A single phenylalanine stands out on the surface where this binder sits on Avd, a diversity-generating retroelement protein from a Cloacimonadota bacterium. It is the only one in a helical site that otherwise mixes aliphatic side chains with polar and charged ones. The sequence shown may be one domain of the protein.

Target sequence: MKELKIINDFYNLLKWYGNLLSKFPRNHRYALGLRIENTLYDILELLIGQKAQPRSTQLLSKASVKLDMLRFLVRLTFELKLISPAQHHAFVEQIDNIGKQLGGWLRSLQR

Starting binder, a 75-residue minibinder: DDDDDDDDDDDDDRLFAFLQDMFPLAEAAAEELEAAREALPNGSGRAKREYRRLRRDKWDQLFSLFRRRLREIRA

This is the structural model for those sequences.
């Protein structure tokens, strides 16, 4: 179903990021790298919680703002040259895909 | 013999101190934007467009601050 797709896509993003994080220099891994990981888990928690509260728009709104925060943190990794241009593009593309699904979900609940 | 430790450690220390300052600013921005989103009147296209501008501007301001500080650290 559509809710299963966004959660599956997010699990794939989380796994993909885990591989990326393992290649960060040690000092960045425990600062920016950990912060991104925590933000990813926060979003996943909201998406899973939405399944238990299917009429709520508040959880999806929180997820949307956290996704924008994630996008900001990813810009920082690229500026710090922790990721390649191809990795940055792949990260943003996956974030945008999740954002489109989240936006569609939100609009469906606000009718 | 080598002063590399001093220079590299100072830049790293300044960067990580600045990142520690940036994280709470990003959290505060996210909380502010969440509150603004929750306060949006239903069915107002103007309010939604203004919210999207606020959201974009907030994150761009934080990124500009980061870039300026990074240039200062690396100078």
């Amino acid at each position: 179903m559509k809710e299963l797709k966004i959660i599956n896509d997010f699990y794939n993003l989380l796994k993909w990021y885990g591989n990326l994080l393992s290649k960060f220099p040690r000092n960045h891994r425990y600062a920016l790298g950990l912060r991104i990981e925590n933000t990813l888990y926060d979003i996943l928690e909201l998406l899973i919680g939405q399944k238990a509260q299917p009429r709520s728009t508040q959880l999806l709104s929180k997820a949307s703002v956290k996704l924008d925060m994630l996008r900001f943190l990813v810009r920082l990794t690229f500026e710090l040259k922790l990721i390649s241009p191809a990795q940055h593009h792949a990260f943003v593309e996956q974030i945008d895909n999740i954002g489109k699904q989240l936006g569609g979900w939100l609009r469906s609940l606000q009718r | 013999d080598d002063d590399d430790d001093d220079d590299d450690d100072d830049d790293d220390d300044r960067l990580f101190a600045f990142l520690q300052d940036m994280f709470p600013l990003a959290e505060a921005a996210a909380e502010e934007l969440e509150a603004a989103r929750e306060a949006l009147p239903n069915g107002s296209g103007r309010a939604k467009r203004e919210y999207r501008r606020l959201r974009r501007d907030k994150w761009d301001q934080l990124f500009s601050l980061f870039r300026r500080r990074l240039r200062e650290i690396r100078a």

Every structure here is a computed model, and every gain, loss or tie is a computed estimate, not a measurement.

The phenylalanine is target Phe72. In the starting model, two binder helices cover it with Met22 and Ala26 from helix 1 and Trp59, Leu62 and Phe63 from helix 2. Charges ring this greasy center: target Arg35, Lys66 and Arg75 are positive, Asp68 and Glu79 negative. Binder Glu27, Arg55, Asp60 and Arg67 pair with them. At one edge, binder Phe16 lies against target Asn27, His28 and Ala31.

### Candidate 1

This candidate makes four replacements in the starting design: p.Phe16Leu and p.Glu38His in helix 1, and p.Phe63Leu and p.Phe66Tyr in helix 2. All told, the variant is predicted to bind the target much more weakly, so the starting design stays the best so far. Leu16 keeps only marginal contact with target Asn27 and Ala31. Leu63 still meets Phe72 and Arg75 but gives up Leu76 and Glu79, while Tyr66 keeps all of its predecessor's contacts. His38, like Glu38, only grazes Gln58. Nearby, binder Asp60 loses its salt bridge with target Arg75, and binder Arg67 leaves Glu79 and comes close to Arg75. Two like charges there probably cost something, though the four replacements cannot be separated.

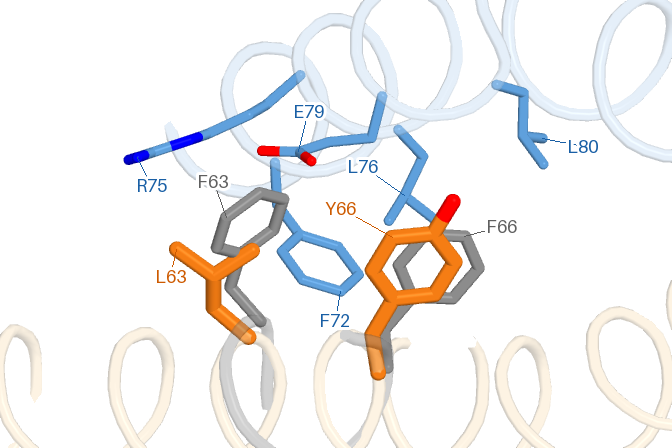
Close-up of p.Phe63Leu and p.Phe66Tyr, with the old side chains gray, the new ones orange, and target residues Phe72, Arg75, Leu76, Glu79 and Leu80 blue. In every panel, a dashed line is a polar contact in that particular model; only those that persist from model to model count as bonds in the text.

### Candidate 2

Here p.Glu38His returns, joined by p.Phe66Met in helix 2. The way I see it, the pair is a large predicted loss for binding, and the best design so far is unchanged. His38 now makes firmer contact with target Gln58. Met66 keeps Leu76 and gains Phe72, but loses Glu79 and Leu80. The neighboring Phe63 also lets go of Leu76 and Glu79, the Asp60 salt bridge with Arg75 is lost, and binder Arg67 again sits near target Arg75. A likely reason is that flexible methionine covers this edge less well than a phenylalanine ring.

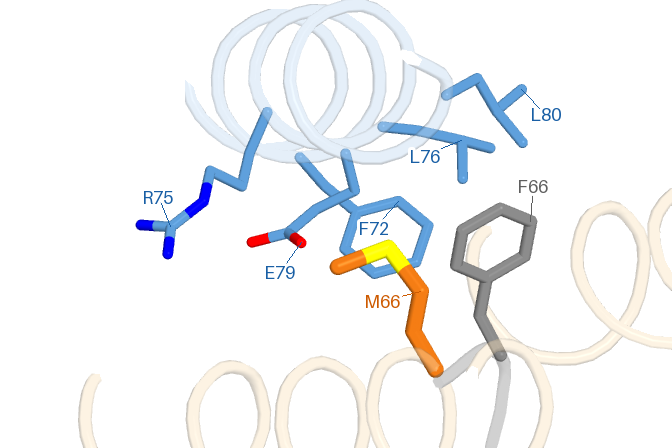
Close-up of p.Phe66Met, with target residues Phe72, Arg75, Leu76, Glu79 and Leu80.

### Candidate 3

Four replacements enter the starting design: p.Asp8Glu and p.Phe16Met in helix 1, p.Phe63Leu and p.Arg67Gln in helix 2. Bearing these substitutions, the binder is predicted to bind the target more strongly, and all four are carried forward. Residue 8 has no lasting contact before or after. Met16 keeps target Asn27 but not His28 or Ala31, and Leu63 keeps only Arg75. Gln67 replaces arginine's salt bridge to Glu79 with a hydrogen bond and stays packed against it. Binder Leu19 gains contact with target Leu80, while Asp60 again loses Arg75. Most of these changes are losses, so contacts alone do not explain the gain. One plausible contributor is that neutral glutamine cannot repel target Arg75 as Arg67 could in the two earlier candidates.

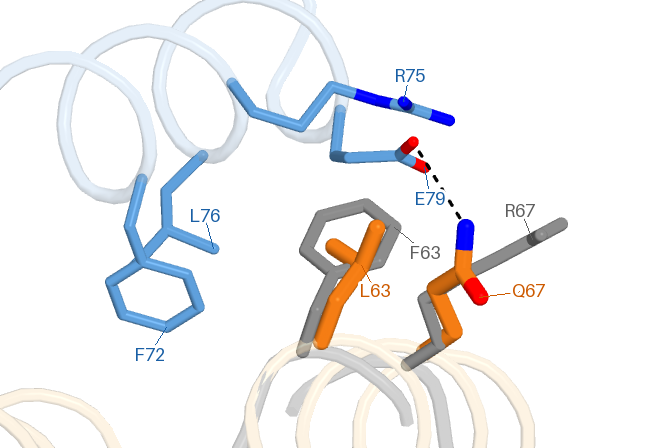
Close-up of p.Phe63Leu and p.Arg67Gln, with target residues Phe72, Arg75, Leu76 and Glu79.

### Candidate 4

Two conservative replacements in helix 1 follow, p.Leu15Ile and p.Glu27Asp. The change seems to help, by prediction, and both join the best design so far. Ile15 stays against target Leu80, as leucine did. Residue 27 keeps its negative charge but changes partner, from a salt bridge with target Lys66 to one with target Arg35. Binder Met16 also picks up His28. The shorter acid may simply suit Arg35 better, but the contacts do not say how the gain divides between the two.

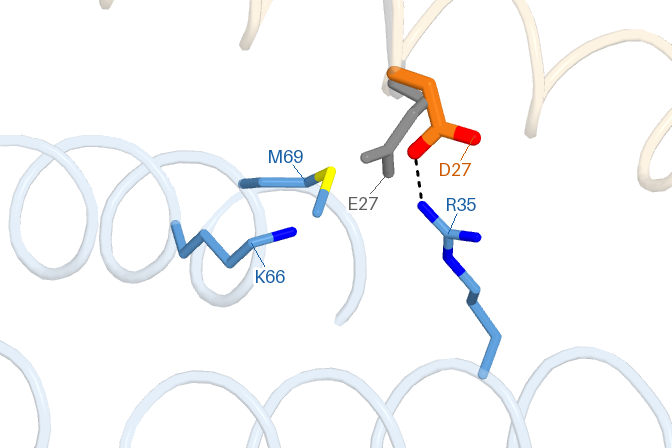
Close-up of p.Glu27Asp, with target residues Arg35, Lys66 and Met69.

### Candidate 5

Helix 1 receives p.Phe23Leu and p.Arg37Tyr; helix 2 receives p.Leu63Ala and p.Phe66Met. All told, the variant is predicted to bind the target more weakly, and none of the four is kept. Phe23 had been packed among target Ala31, Leu32, Arg35 and Leu73; Leu23 only brushes the last three. Ala63 is similarly marginal at Phe72 and Arg75. Met66 gains Phe72 and Arg75 but loses Leu80. Tyr37 does add hydrogen bonds to Thr57 and Gln110 while keeping Ser61. Elsewhere, Met16 loses Asn27 and His28, and Gln67 loses its hydrogen bond to Glu79. Smaller side chains at 23 and 63 probably leave the greasy surface less well covered, more than the new polar contacts repay.

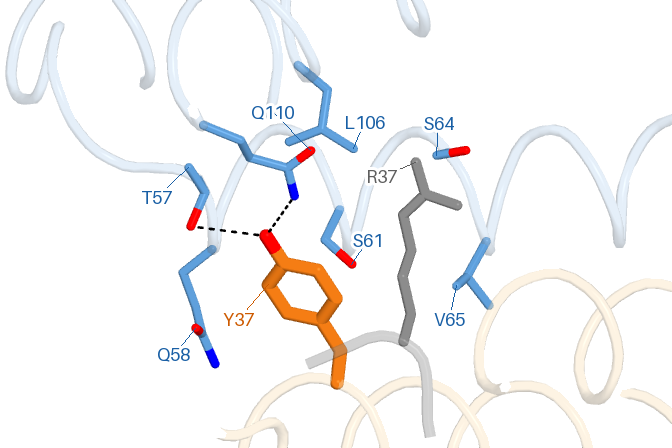
Close-up of p.Arg37Tyr, with target residues Thr57, Gln58, Ser61, Ser64, Val65, Leu106 and Gln110.

### Candidate 6

The replacements are p.Asp11Lys and p.Asp12Gln, near the start of helix 1, and p.Ser44Gly in the loop between helices. The way I see it, the set is a predicted gain for binding, and all three are carried forward. Yet little changes at the interface. Residues 11 and 44 have no steady contact before or after, and Gln12 merely grazes target Asn27 and His28 where Asp12 grazed Asn27. The contacts do not account for the gain; easing the crowded negative charge of the aspartate-rich stretch is one possibility.

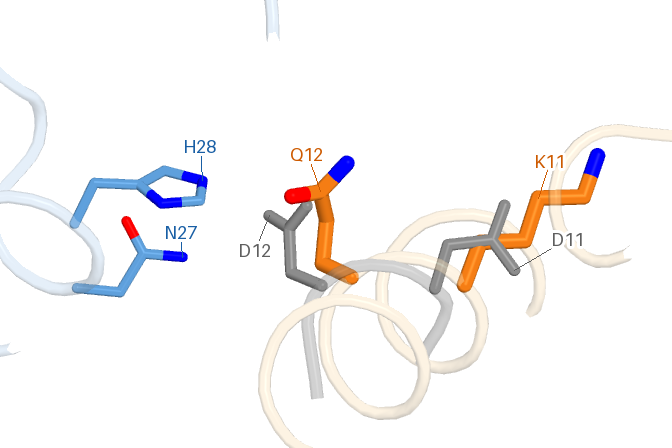
Close-up of p.Asp12Gln and p.Asp11Lys, with target residues Asn27 and His28.

### Candidate 7

This candidate carries p.Ala30Val and p.Arg37Ala in helix 1 and p.Asn42Asp in the loop. Bearing these substitutions, the binder is predicted to bind the target with essentially unchanged strength, and the best design so far stands. Val30 turns a marginal touch on target Val65 and Met69 into real packing. Ala37 reduces the contact with Ser61 to a graze, and residue 42 reaches nothing. Binder Arg55 gains hydrogen bonds to the side chain and backbone of target Ser64, and Trp59 gains one to Asp68. Gains and losses may roughly cancel.

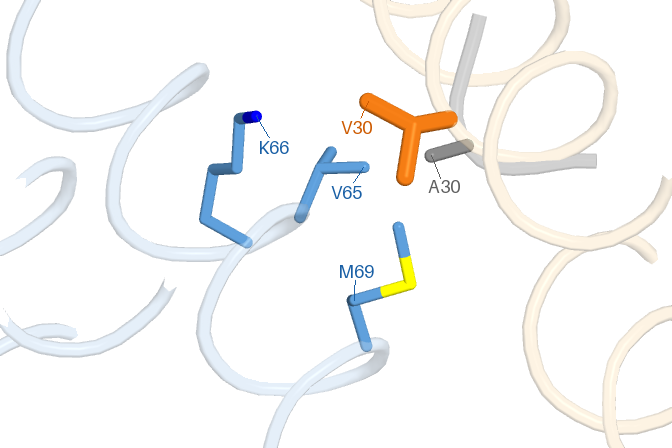
Close-up of p.Ala30Val, with target residues Val65, Lys66 and Met69.

### Candidate 8

Next come p.Leu19Asn and p.Ala35Arg in helix 1, with p.Pro41Lys in the loop. The change seems to hurt badly, by prediction, and nothing is kept. In the best design so far, Leu19 packs against target Leu32, while Ala35 and Pro41 touch nothing steadily. With the replacements in place, the model no longer places the binder reliably, so no new contacts can be read. Polar asparagine is a poor substitute for leucine beside another leucine, which makes position 19 the likeliest suspect.

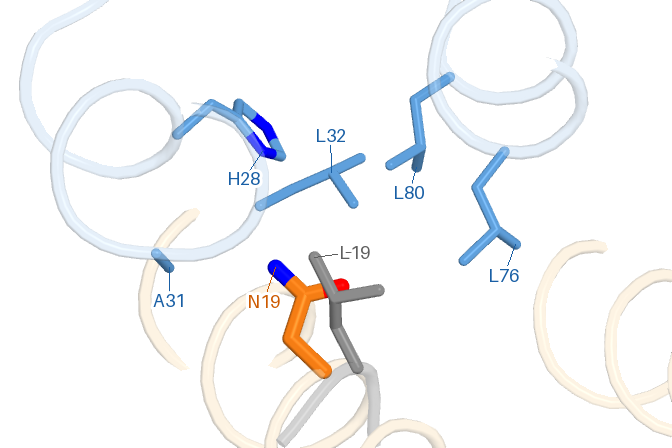
Close-up of p.Leu19Asn, with target residues His28, Ala31, Leu32, Leu76 and Leu80.

### Candidate 9

Only p.Ala30Val and p.Arg37Ala are made here, both seen in Candidate 7. All told, the variant is predicted to bind the target about as well as the best design so far, which is retained. The contacts repeat: Val30 packs against Val65 and Met69, Ala37 just grazes Ser61, and the same hydrogen bonds appear from Arg55 to Ser64 and from Trp59 to Asp68. Leaving out p.Asn42Asp makes no visible difference, as expected for a loop residue far from the target.

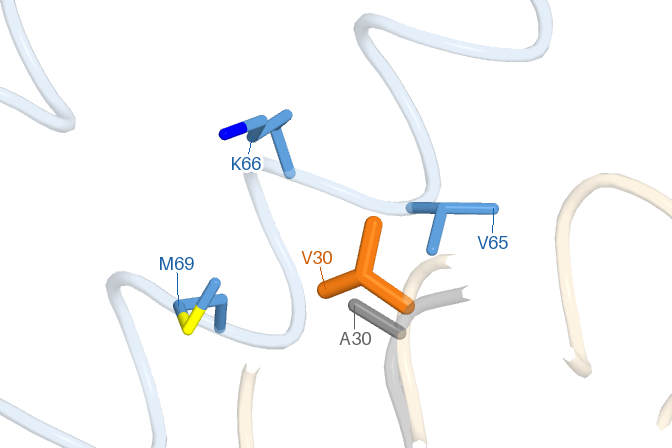
Close-up of p.Ala30Val without the loop replacement, with target residues Val65, Lys66 and Met69.

### Candidate 10

Two helix 1 replacements are made, p.Asp10Glu and p.Leu19Asn. The way I see it, the pair is a large predicted loss for binding, and neither is carried forward. Asp10 had no steady contact, and its replacement keeps the same charge. Leu19 had its place against target Leu32. Once more the model gives no dependable placement, so the new contacts are unknown. With such a mild partner, the loss probably rests mainly on putting a polar side chain at position 19.

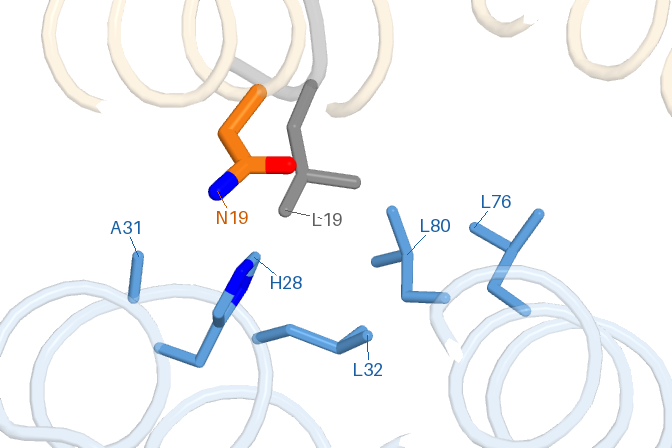
Close-up of p.Leu19Asn beside p.Asp10Glu, with target residues His28, Ala31, Leu32, Leu76 and Leu80.

### Candidate 11

The replacements are p.Glu34Lys and p.Arg37Leu in helix 1, and p.Leu62Met and p.Arg74Ser in helix 2. Bearing them, the binder is predicted to bind the target less strongly, and the best design so far remains. Lys34 still lies against target Lys62 but loses Val65. Leu37 keeps Ser61 and adds Leu106, and Met62 keeps Phe72. Ser74 loses arginine's marginal touch on Glu79 and Leu80. Binder Ala26 also loses Phe72, and Leu70 loses Glu79. Exchanging an acid for a base beside target Lys62 is a likely cost, though not an isolated one.

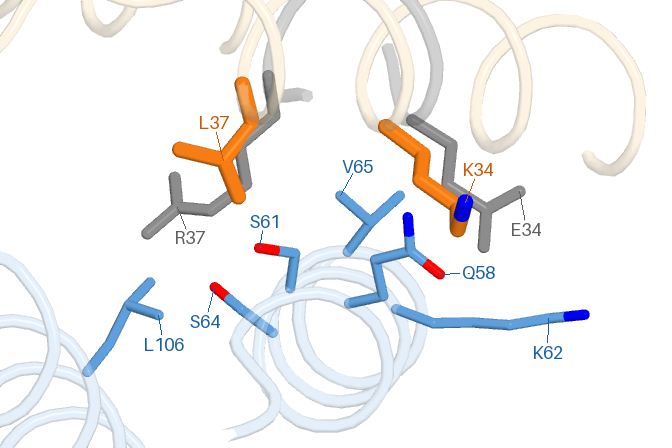
Close-up of p.Arg37Leu and p.Glu34Lys, with target residues Gln58, Ser61, Lys62, Ser64, Val65 and Leu106.

### Candidate 12

All four replacements fall in helix 1: p.Asp6Glu, p.Leu19Asn, p.Leu33Met and p.Arg37Ala. The change seems to hurt severely, by prediction, and none is kept. This time the model does place Asn19, which has lost target Leu32 and only grazes Ala31. Met33 still packs on Val65, residue 6 touches nothing, and Ala37 loses Ser61. Met16 comes away from Asn27 and His28, and Ala26 from Met69. Asparagine's poor fit to a greasy contact again seems the likeliest cause.

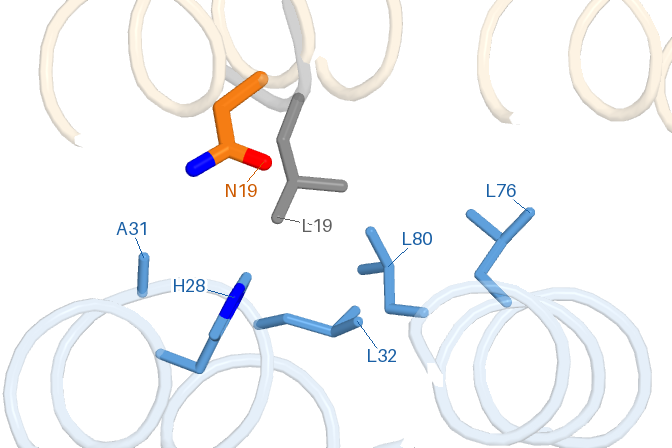
Close-up of p.Leu19Asn in the four-replacement variant, with target residues His28, Ala31, Leu32, Leu76 and Leu80.

### Candidate 13

Helix 2 of the binder receives p.Ser64Glu and p.Arg69Lys. All told, the variant is predicted to bind the target no differently, and the best design so far is kept. Neither position has a steady contact with the target before or after, so even a new negative charge at binder residue 64 has no partner to meet or repel.

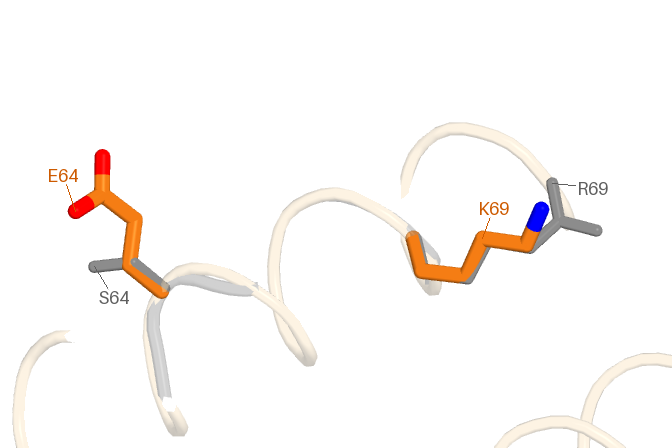
Close-up of p.Ser64Glu and p.Arg69Lys, with no target residue near enough to be drawn.

### Candidate 14

The set is p.Gln12Asn and p.Leu19Gln in helix 1, with p.Arg55Lys in helix 2. The way I see it, it is a predicted loss for binding, and nothing is carried forward. Asn12 gives up its slight touch on Asn27 and His28. Gln19 trades packing on target Leu32 for hydrogen bonds to His28 and to the backbone of Leu32. Lys55 keeps both its packing and its salt bridge with Asp68. Position 19 seems to need greasy contact that hydrogen bonds do not fully replace.

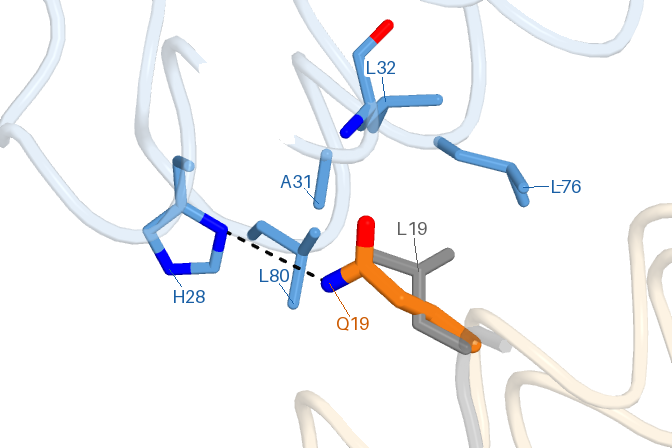
Close-up of p.Leu19Gln, with target residues His28, Ala31, Leu32, Leu76 and Leu80.

### Candidate 15

Helix 1 takes p.Leu15Asn's successor at the same site, p.Ile15Asn, together with p.Leu19Phe, p.Asp27Asn and p.Ala30Arg. Bearing these substitutions, the binder is predicted to bind the target far less strongly, and all are dropped. Asn15 swaps a faint touch on Leu80 for one on Asn27. Phe19 keeps Leu32 and adds His28 and Leu80. Asn27 loses the salt bridge with target Arg35, and Arg30 packs on Met69 and Lys66, near the latter's like charge. Met16 loses Asn27 and His28, though Arg74 gains a hydrogen bond to the backbone of Glu79. The damage probably lies more in the charge changes than in Phe19, but this set cannot prove it.

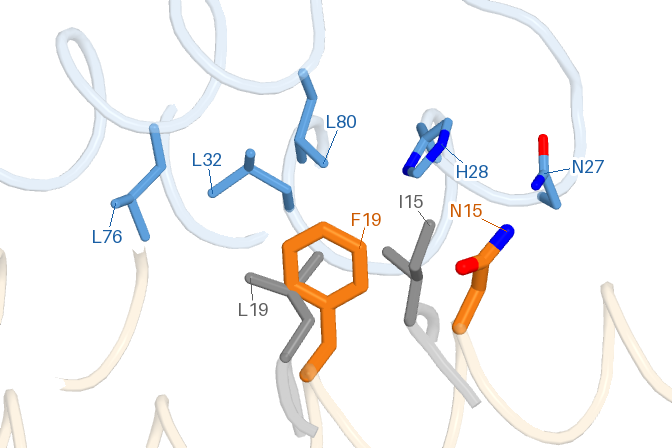
Close-up of p.Leu19Phe and p.Ile15Asn, with target residues Asn27, His28, Leu32, Leu76 and Leu80.

### Candidate 16

The replacements are p.Phe23Leu, p.Ala26Val and p.Arg37Trp in helix 1, and p.Leu70Lys in helix 2. The change seems to hurt a great deal, by prediction, and the best design so far stands. Leu23 loses Ala31 and Leu32 and only grazes Arg35 and Leu73. Val26 keeps Met69 and Phe72, while Trp37 keeps Ser61 and adds Leu106. Lys70 gains a salt bridge with Glu79 and a hydrogen bond to its backbone, but loses Leu80. Arg55 gains hydrogen bonds to Ser64, and Leu63 gains Phe72. Lost greasy contact at 23 and 70 probably outweighs these additions.

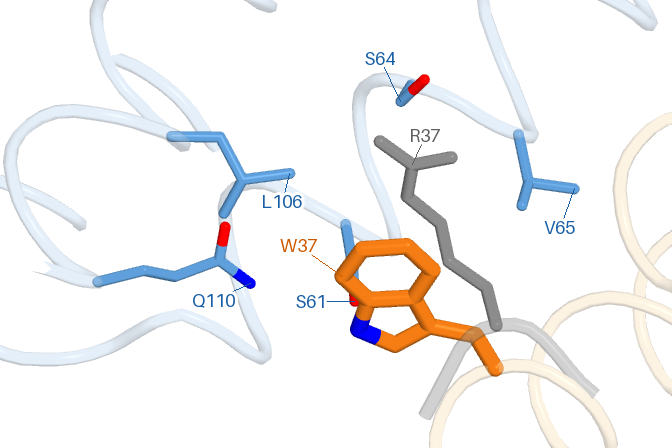
Close-up of p.Arg37Trp, with target residues Ser61, Ser64, Val65, Leu106 and Gln110.

### The best design overall

The best design is Candidate 6, which combines the replacements of Candidates 3, 4 and 6. It is predicted to bind far more strongly than the starting design.

Final sequence: DDDDDDDEDDKQDRIMAFLQDMFPLADAAAEELEAAREALPNGGGRAKREYRRLRRDKWDQLLSLFQRRLREIRA

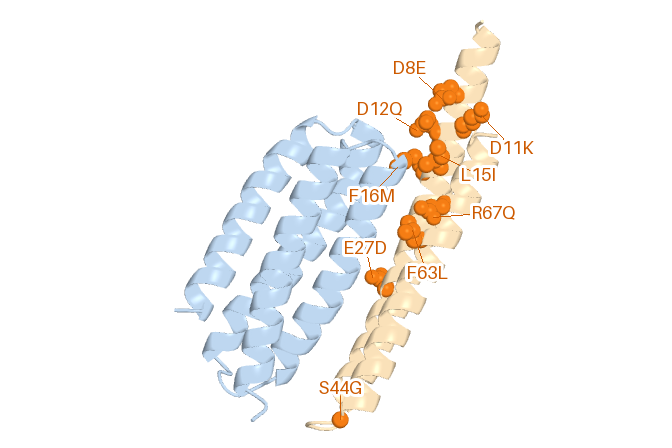
The whole final complex, with the target pale blue, the binder pale orange, and the side chains that differ from the start shown as orange spheres.

### What this target wants from a binder

The predictions favor a greasy center with matched charges around it. Position 19 gives the clearest lesson: leucine against target Leu32 is favored, asparagine accompanies a large loss all three times, and glutamine a plain one. Phenylalanine there was tried only among disruptive partners, so it remains open. Phenylalanine is also favored at 23, against Ala31, Leu32, Arg35 and Leu73, and at 66, against Leu76, Glu79 and Leu80; every replacement at either sits in a losing set, though never alone. Met22 and Trp59, untested, cover Phe72 in the final model, with help from Ala26 and Leu62.

Around that center, the predictions favor an acid at 27 facing Arg35, an acid at 34 near Lys62, and a base at 55 facing Asp68. At 67, glutamine holds Glu79 without adding positive charge near Arg75, and it works alongside leucine at 63. Position 30 accepts alanine or valine, and 37 accepts alanine when paired with that valine. Best avoided are polar side chains at 19, shrunken ones at 23, and, more tentatively, new positive charges at 30 or 34, close to the target's lysines.